# A nanobody against a mostly helical face of a DUF7674 protein

This site mixes its chemistry. Leucine, methionine and valine lie beside histidines and glutamates, so a binder has to cover greasy surface while giving nearby polar groups something to pair with. The target is a DUF7674 domain-containing protein from Paenibacillaceae, possibly one domain of it, and the binder is a nanobody.

Target: MDYEELINYLLIQFPSLKEEYLENEHMHGLPHCVYETILVPEIEVWCKTKNDNNLVKLSDFLEELLLSDDSKIKEVVNVSVLEPIVLGSKDIIPYLSRHLHEVSQQELDYWQKRYSINDN

Starting nanobody: DVQLVESGGGVVQPGGSLRLSCVASGYSISLSMMGWYRQAPGKEREKVAHITVGGRTDYADSAKGRFTISRDESKNTVYLQMNSLRPEDTAAYYCRALDLENDRAYWGQGTLVTVSS

This is the structural model for those sequences.
């Protein structure tokens, strides 16, 4: 999968996001904007409603993207998913972390440390 | 190149008010989702307020009812009006833009707010 497929891949994995995507024409073709404004709010909902099916799919999805050789793909996950969660959705992090795989958790830990003074 | 510059920070007594400004250059804020974040000494950086391209606003619980985010597209500026300030509002305040034109996020360098008698 390449960078140009990030939006299509997201919508194939999570078809429930398609209606919101289609309603926001300004974001078409802009994976950073789409992941931050459409996917991240749904991650919050899934954590707060304990939608483990979607969280298992999400964890596999994020890990696959973070294992990509393409730094642009990894940047979308880091800057447009993980960083916004750390800055705006801290309350879901304990529940989300129960589902994350190793690389995703390492990157989430990096962002938590970056915006904290407590460098254990 | 895109640049965000915050201003309006300073020292104010508890119960006072400040208005922060974030002036954007290199792009139009009409195509951005804008937010204010803060980091107090000894604490994690946290979201304070957010305004969408369509003008919908959202606030952290700590800011709700006291702070108001707004924008003036003619000045390419986003504001944070902070009322009823408390010592716990003391922090560096940062502006962030998610720019739809460049599909990128940008940060300002911050402005310091101190609430102390």
């Amino acid at each position: 999968m390449d960078y140009e497929e990030l939006i299509n891949y997201l919508l194939i994995q999570f078809p429930s996001l398609k209606e919101e995507y289609l309603e926001n024409e300004h974001m078409h073709g802009l994976p950073h904007c789409v992941y931050e404004t459409i996917l991240v709010p749904e991650i919050e909902v899934w954590c707060k409603t304990k939608n483990d099916n979607n969280l298992v799919k999400l964890s596999d999805f994020l890990e696959e993207l973070l294992l990509s050789d393409d730094s642009k793909i990894k940047e979308v996950v880091n800057v447009s998913v993980l960083e916004p969660i750390v800055l705006g959705s801290k309350d879901i992090i304990p529940y989300l972390s129960r589902h994350l795989h190793e690389v995703s958790q390492q990157e989430l830990d990096y962002w938590q440390k970056r915006y904290s003074i407590n460098d254990n | 190149d895109v640049q965000l510059v915050e201003s309006g920070g300073g020292v104010v007594q508890p119960g006072g008010s400040l208005r922060l400004s974030c002036v954007a250059s290199g792009y139009s804020i009409s195509l951005s989702m804008m937010g204010w974040y803060r980091q107090a000494p000894g604490k994690e950086r946290e979201k304070v307020a957010h305004i969408t391209v369509g003008g919908r606003t959202d606030y952290a619980d700590s800011a709700k009812g006291r702070f108001t985010i707004s924008r003036d597209e003619s000045k390419n500026t986003v504001y944070l009006q902070m009322n009823s300030l408390r010592p716990e509002d003391t922090a560096a305040y940062y502006c962030r833009a998610l720019d739809l034109e460049n599909d990128r996020a940008y940060w300002g360098q911050g402005t310091l707010v101190t609430v102390s008698s």

Numbering runs sequentially along each chain and follows no antibody scheme. Structures and binding outcomes are all model predictions, with nothing measured.

At the start, the binder's CDR3 loop meets the target between H26 and E36, while its framework lies against target L87, K90, Y115 and S116. Each step makes replacements in the binder and is compared with the parent, the best design so far.

## CDR3 and its neighbouring loops

Step 1. D103->V, placed in the parent, shifts predicted binding very unfavorably. D103 rests on target L30 and H32 and hydrogen-bonds to the backbone of H32 and C33. Valine's side chain cannot make those bonds, which likely explains why the model finds no reliable way to dock it. D103 stays.

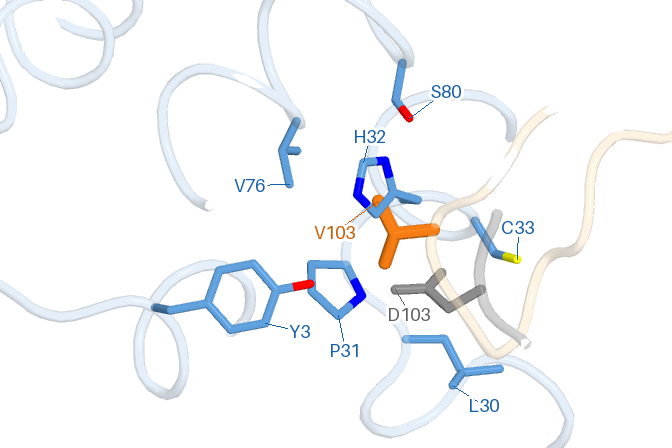
D103->V laid onto the parent's pose near target L30, H32 and C33, with the old side chain gray, the new one orange and the target blue. The close-ups each come from a single predicted structure, whose polar contacts are dashed; some don't hold up in repeat predictions, and the text doesn't count them.

Step 2. The V53->I, R104->Y variant's predicted grip is tighter than before. Neither old residue holds a steady contact. I53, in CDR2, only grazes target H26, while Y104 lies against target H32 and E75 and hydrogen-bonds to E75. A ring with a hydroxyl suits this mixed patch, although the two replacements are not separated. Both enter the parent.

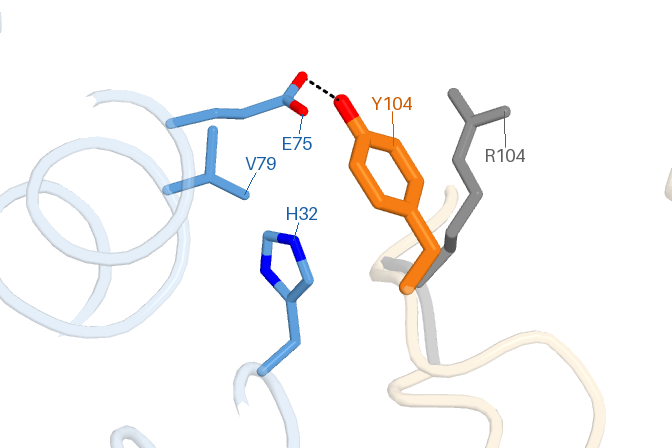
R104->Y beside target H32, E75 and V79.

Step 3. M33->Y leaves predicted affinity about as it is. This CDR1 position touches target T37 with either side chain, and tyrosine adds a hydrogen bond to target H26. The bond may only repay the cost of taking those groups out of water. M33 stays.

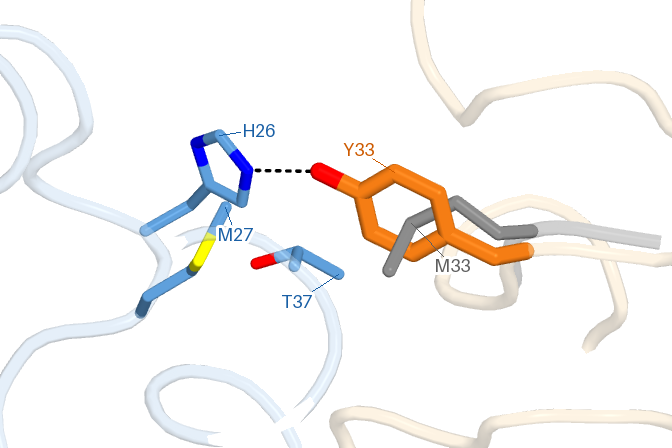
M33->Y near target H26, M27 and T37.

## CDR3 along target H26 to E36

Step 4. L100->D with A105->L shifts predicted binding strongly for the worse. L100 covers target H26, L30 and C33, and A105 just reaches target V79; the variant has no dependable placement. A charge on that largely nonpolar patch is a plausible cause, but crowding by L105 is also possible. Neither is kept.

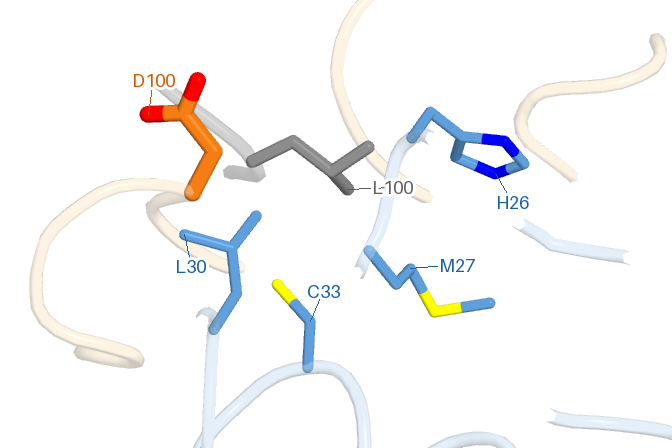
L100->D laid onto the parent's pose near target H26, M27, L30 and C33.

Step 5. The D99->F, D103->N variant's modelled grip is far looser. D99 only brushes target C33, whereas D103 sits against target L30, P31 and H32 and makes its backbone bonds. The variant cannot be positioned with confidence. Asparagine keeps aspartate's shape but loses the charge and one acceptor oxygen, which may matter, though F99 could share the blame. Both are dropped.

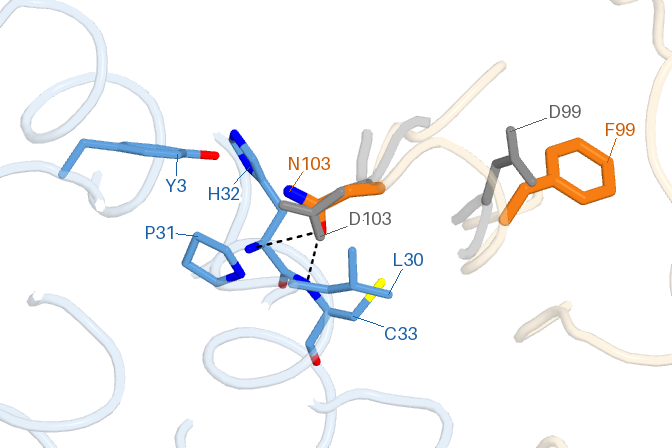
D103->N and D99->F near target L30, P31, H32 and C33.

Step 6. L98->Y greatly weakens predicted affinity. Leucine fits against target C33 and E36, and with tyrosine the docking becomes uncertain. The space probably cannot take a long, rigid ring. L98 stays.

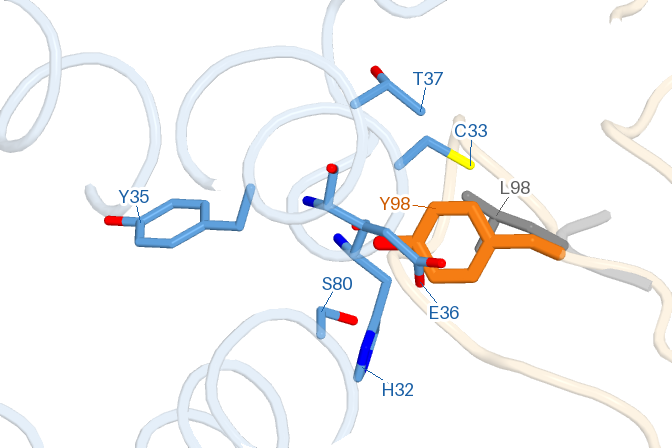
L98->Y laid onto the parent's pose near target C33, E36 and T37.

Step 7. R96->K, placed in the parent, moves predicted binding sharply downward. R96 forms a salt bridge with target E36, and the lysine variant has no trustworthy bound arrangement. Since the charge is preserved, arginine's reach and its flat group of several hydrogen-bond donors seem to matter. R96 stays.

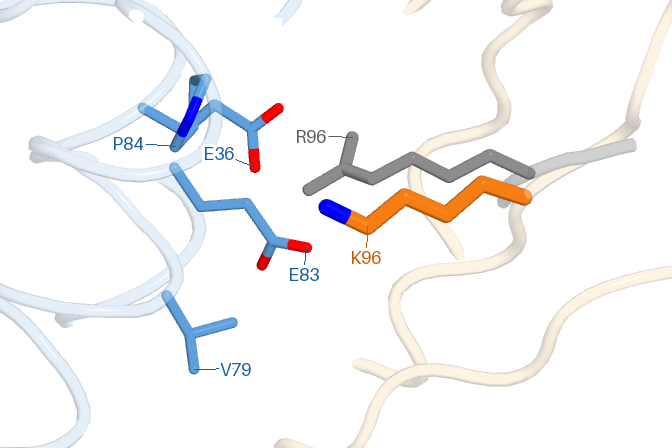
R96->K near target E36, V79, E83 and P84.

Step 8. The D103->K variant's computed grip is much looser. A long, positive donor replaces the short acceptor bonded to the backbone of target H32 and C33, and no convincing complex emerges. Lysine is presumably a poor partner for backbone NH groups. The parent is unchanged.

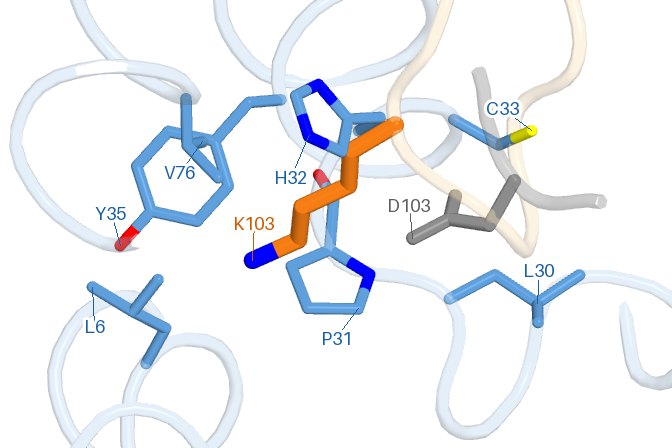
D103->K laid onto the parent's pose near target L30, P31, H32 and C33.

Step 9. R96->H with L98->N weakens predicted affinity severely. Histidine is shorter than the arginine that pairs with target E36, and mostly neutral; asparagine is polar where leucine meets target C33 and E36. Either change might explain why the variant fails to settle on the target. Neither is kept.

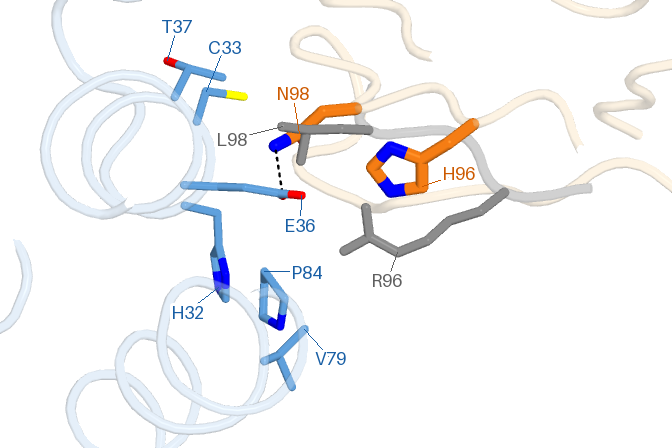
R96->H and L98->N near target C33, E36 and T37.

## CDR1 and the middle of CDR3

Step 10. I29->V, placed in the parent, shifts predicted binding favorably. Neither side chain at this CDR1 position steadily touches the target, so the contacts do not explain the result. V29 is carried forward.

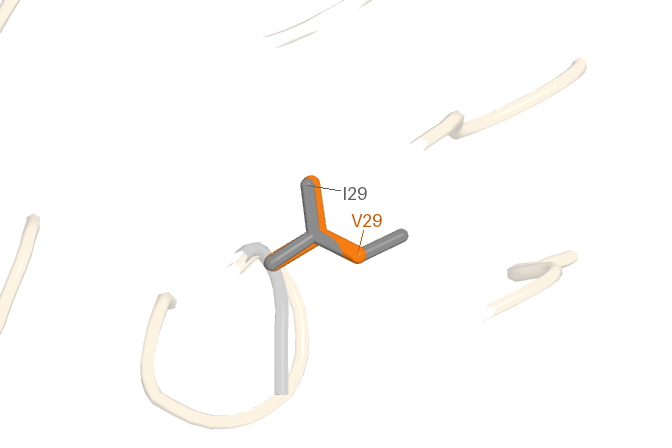
I29->V, with no target residue close enough to be drawn.

Step 11. The L100->F variant's predicted grip is tighter. Phenylalanine keeps leucine's contacts with target H26, L30 and C33 and also reaches M27. Its broader nonpolar face probably covers the patch more fully. F100 joins the parent.

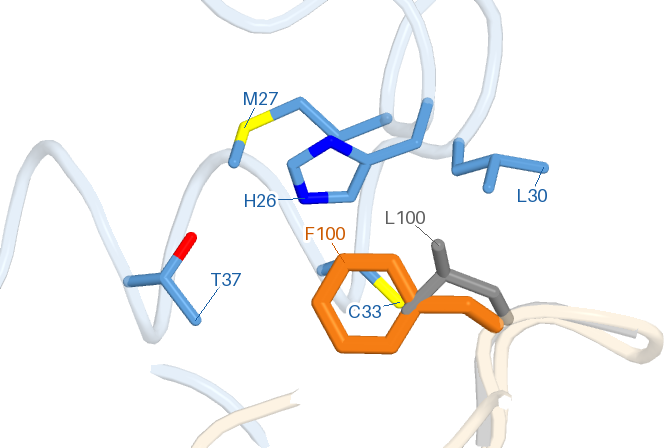
L100->F beside target H26, M27, L30 and C33.

Step 12. D103->Q greatly weakens predicted affinity. Aspartate's bonds to the backbone of target H32 and C33 give way to an unresolved binding mode. Glutamine can accept hydrogen bonds but is longer and neutral. With valine, asparagine and lysine, it suggests that this position needs both short reach and negative charge. D103 stays.

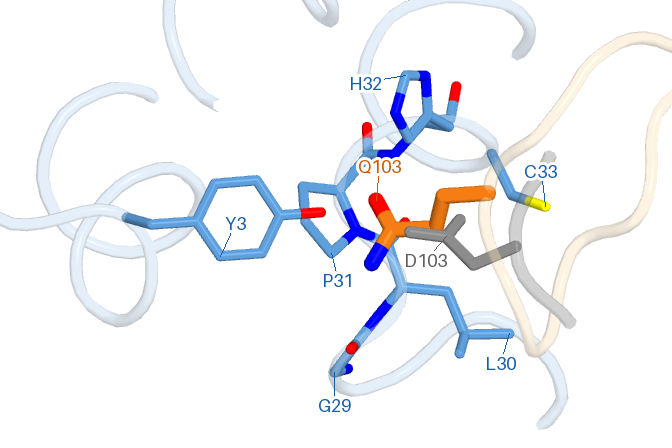
D103->Q laid onto the parent's pose near target L30, P31, H32 and C33.

Step 13. F100->S, placed in the parent, shifts predicted binding unfavorably. Serine loses target M27 and only skims H26, L30 and C33. Binder M33 gains contact with target E36, and binder I53 with target H26, but these apparently do not make up for the ring. F100 stays.

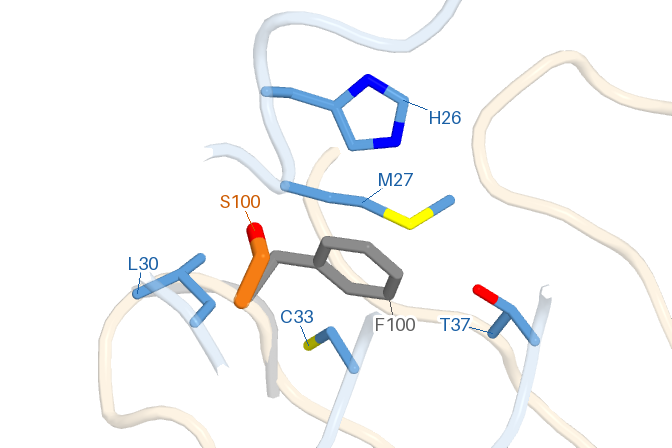
F100->S beside target H26, M27, L30 and C33.

Step 14. The D99->E, Y104->H variant's modelled grip is far looser. Position 99 brushes target C33 as before. H104, however, loses target H32 and the hydrogen bond to E75, which it now scarcely reaches, and binder W107 loses a hydrogen bond to target E83. The shorter side chain at 104 is the likelier cause, though it is not isolated. Both are dropped.

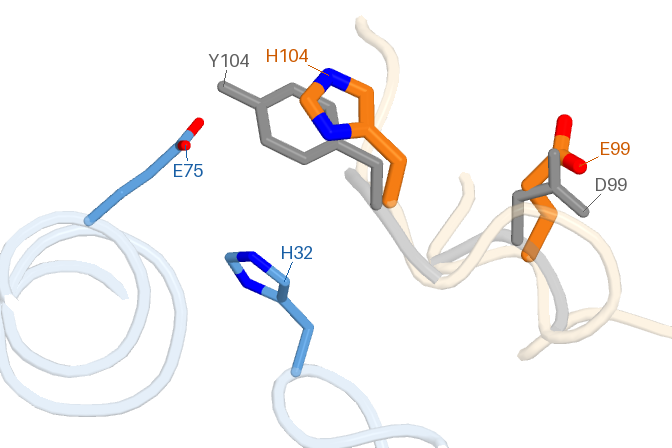
Y104->H and D99->E, with target H32 and E75.

## The flanks of CDR3 and CDR2

Step 15. A105->P improves predicted affinity. Alanine's glancing touch on target V79 becomes a firm contact, and binder Y104 now meets V79 too. Proline adds compact nonpolar surface and may also steady the loop. P105 enters the parent.

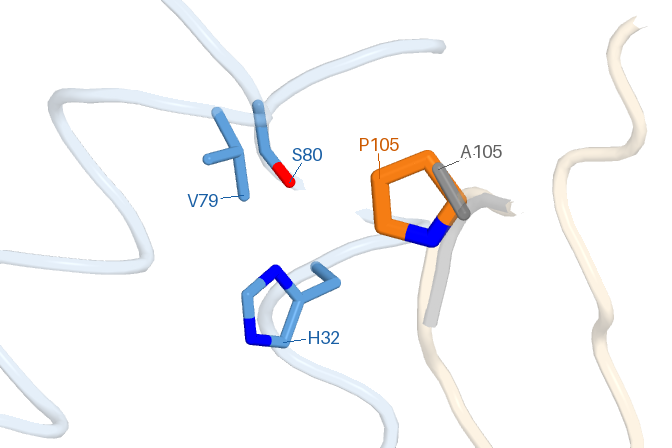
A105->P near target H32, V79 and S80.

Step 16. R96->G, placed in the parent, shifts predicted binding very unfavorably. Glycine has no side chain to pair with target E36, and the model cannot place the variant reliably. As with lysine and histidine, losing arginine's particular salt bridge is the likely reason. R96 stays.

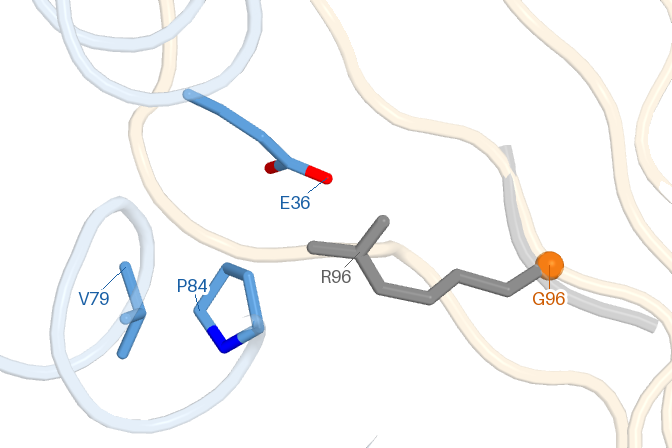
R96->G laid onto the parent's pose near target E36, V79 and P84.

Step 17. The G54->D, D99->S variant's predicted grip is tighter. Position 54, in CDR2, has no steady contact before or after, and 99 still only brushes target C33. Elsewhere, binder K47 regains a backbone-to-backbone hydrogen bond with target L87, while binder Y104 loses target V79. These contacts neither clearly explain the gain nor assign it to one replacement. Both are carried forward.

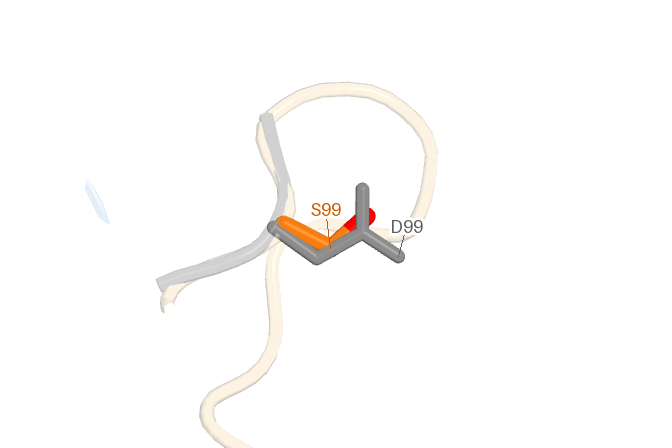
D99->S, with no target residue close enough to be drawn.

Step 18. F100->P with P105->R weakens predicted affinity greatly. The pair removes the aromatic ring from target H26, M27, L30 and C33 and puts a long, charged side chain where proline meets target V79. The binding mode becomes uncertain, and either replacement could be responsible. Neither is kept.

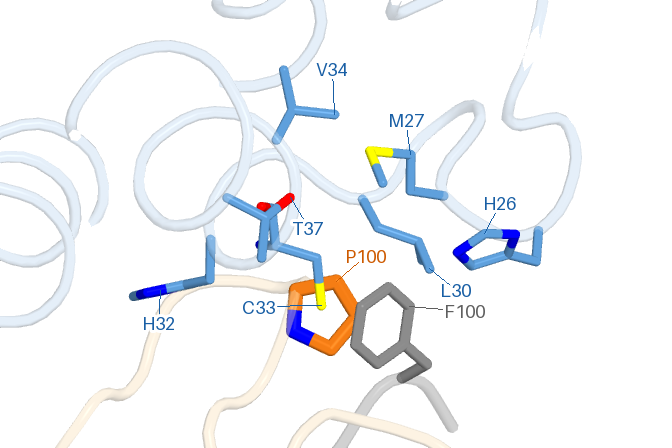
F100->P laid onto the parent's pose near target H26, M27, L30 and C33.

## The whole interface

The best design is the parent from step 17, carrying I29->V, V53->I, G54->D, D99->S, L100->F, R104->Y and A105->P. It is predicted to bind far better than the start, with a confidently modelled interface.

Final nanobody: DVQLVESGGGVVQPGGSLRLSCVASGYSVSLSMMGWYRQAPGKEREKVAHITIDGRTDYADSAKGRFTISRDESKNTVYLQMNSLRPEDTAAYYCRALSFENDYPYWGQGTLVTVSS

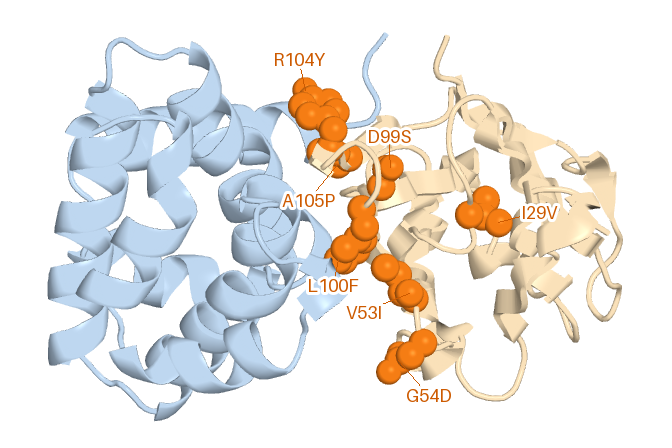
The final complex, with the target pale blue, the binder pale orange and side chains that differ from the start as orange spheres.

## What this target wants

The predictions favor a CDR3 with two precise polar anchors: arginine at 96 for target E36, and aspartate at 103 for the backbone of target H32 and C33. Around them, they favor leucine at 98 against target C33 and E36, a broad nonpolar ring at 100 over target H26, M27, L30 and C33, and compact proline at 105 on target V79. Tyrosine at 104, bonded to target E75, also appears useful, although that position is only changed alongside others.

The framework supplies the rest of the modelled interface and is never varied. Binder Y37, R45, K47 and W107 gather around target L87, W107 bonds to target E83, and binder Q39, E44 and R45 between them meet target K90, Y115, S116 and N118.

The predictions argue against swapping either anchor, even for a similar residue such as lysine at 96, against a bulky ring at 98, and against a small polar side chain at 100.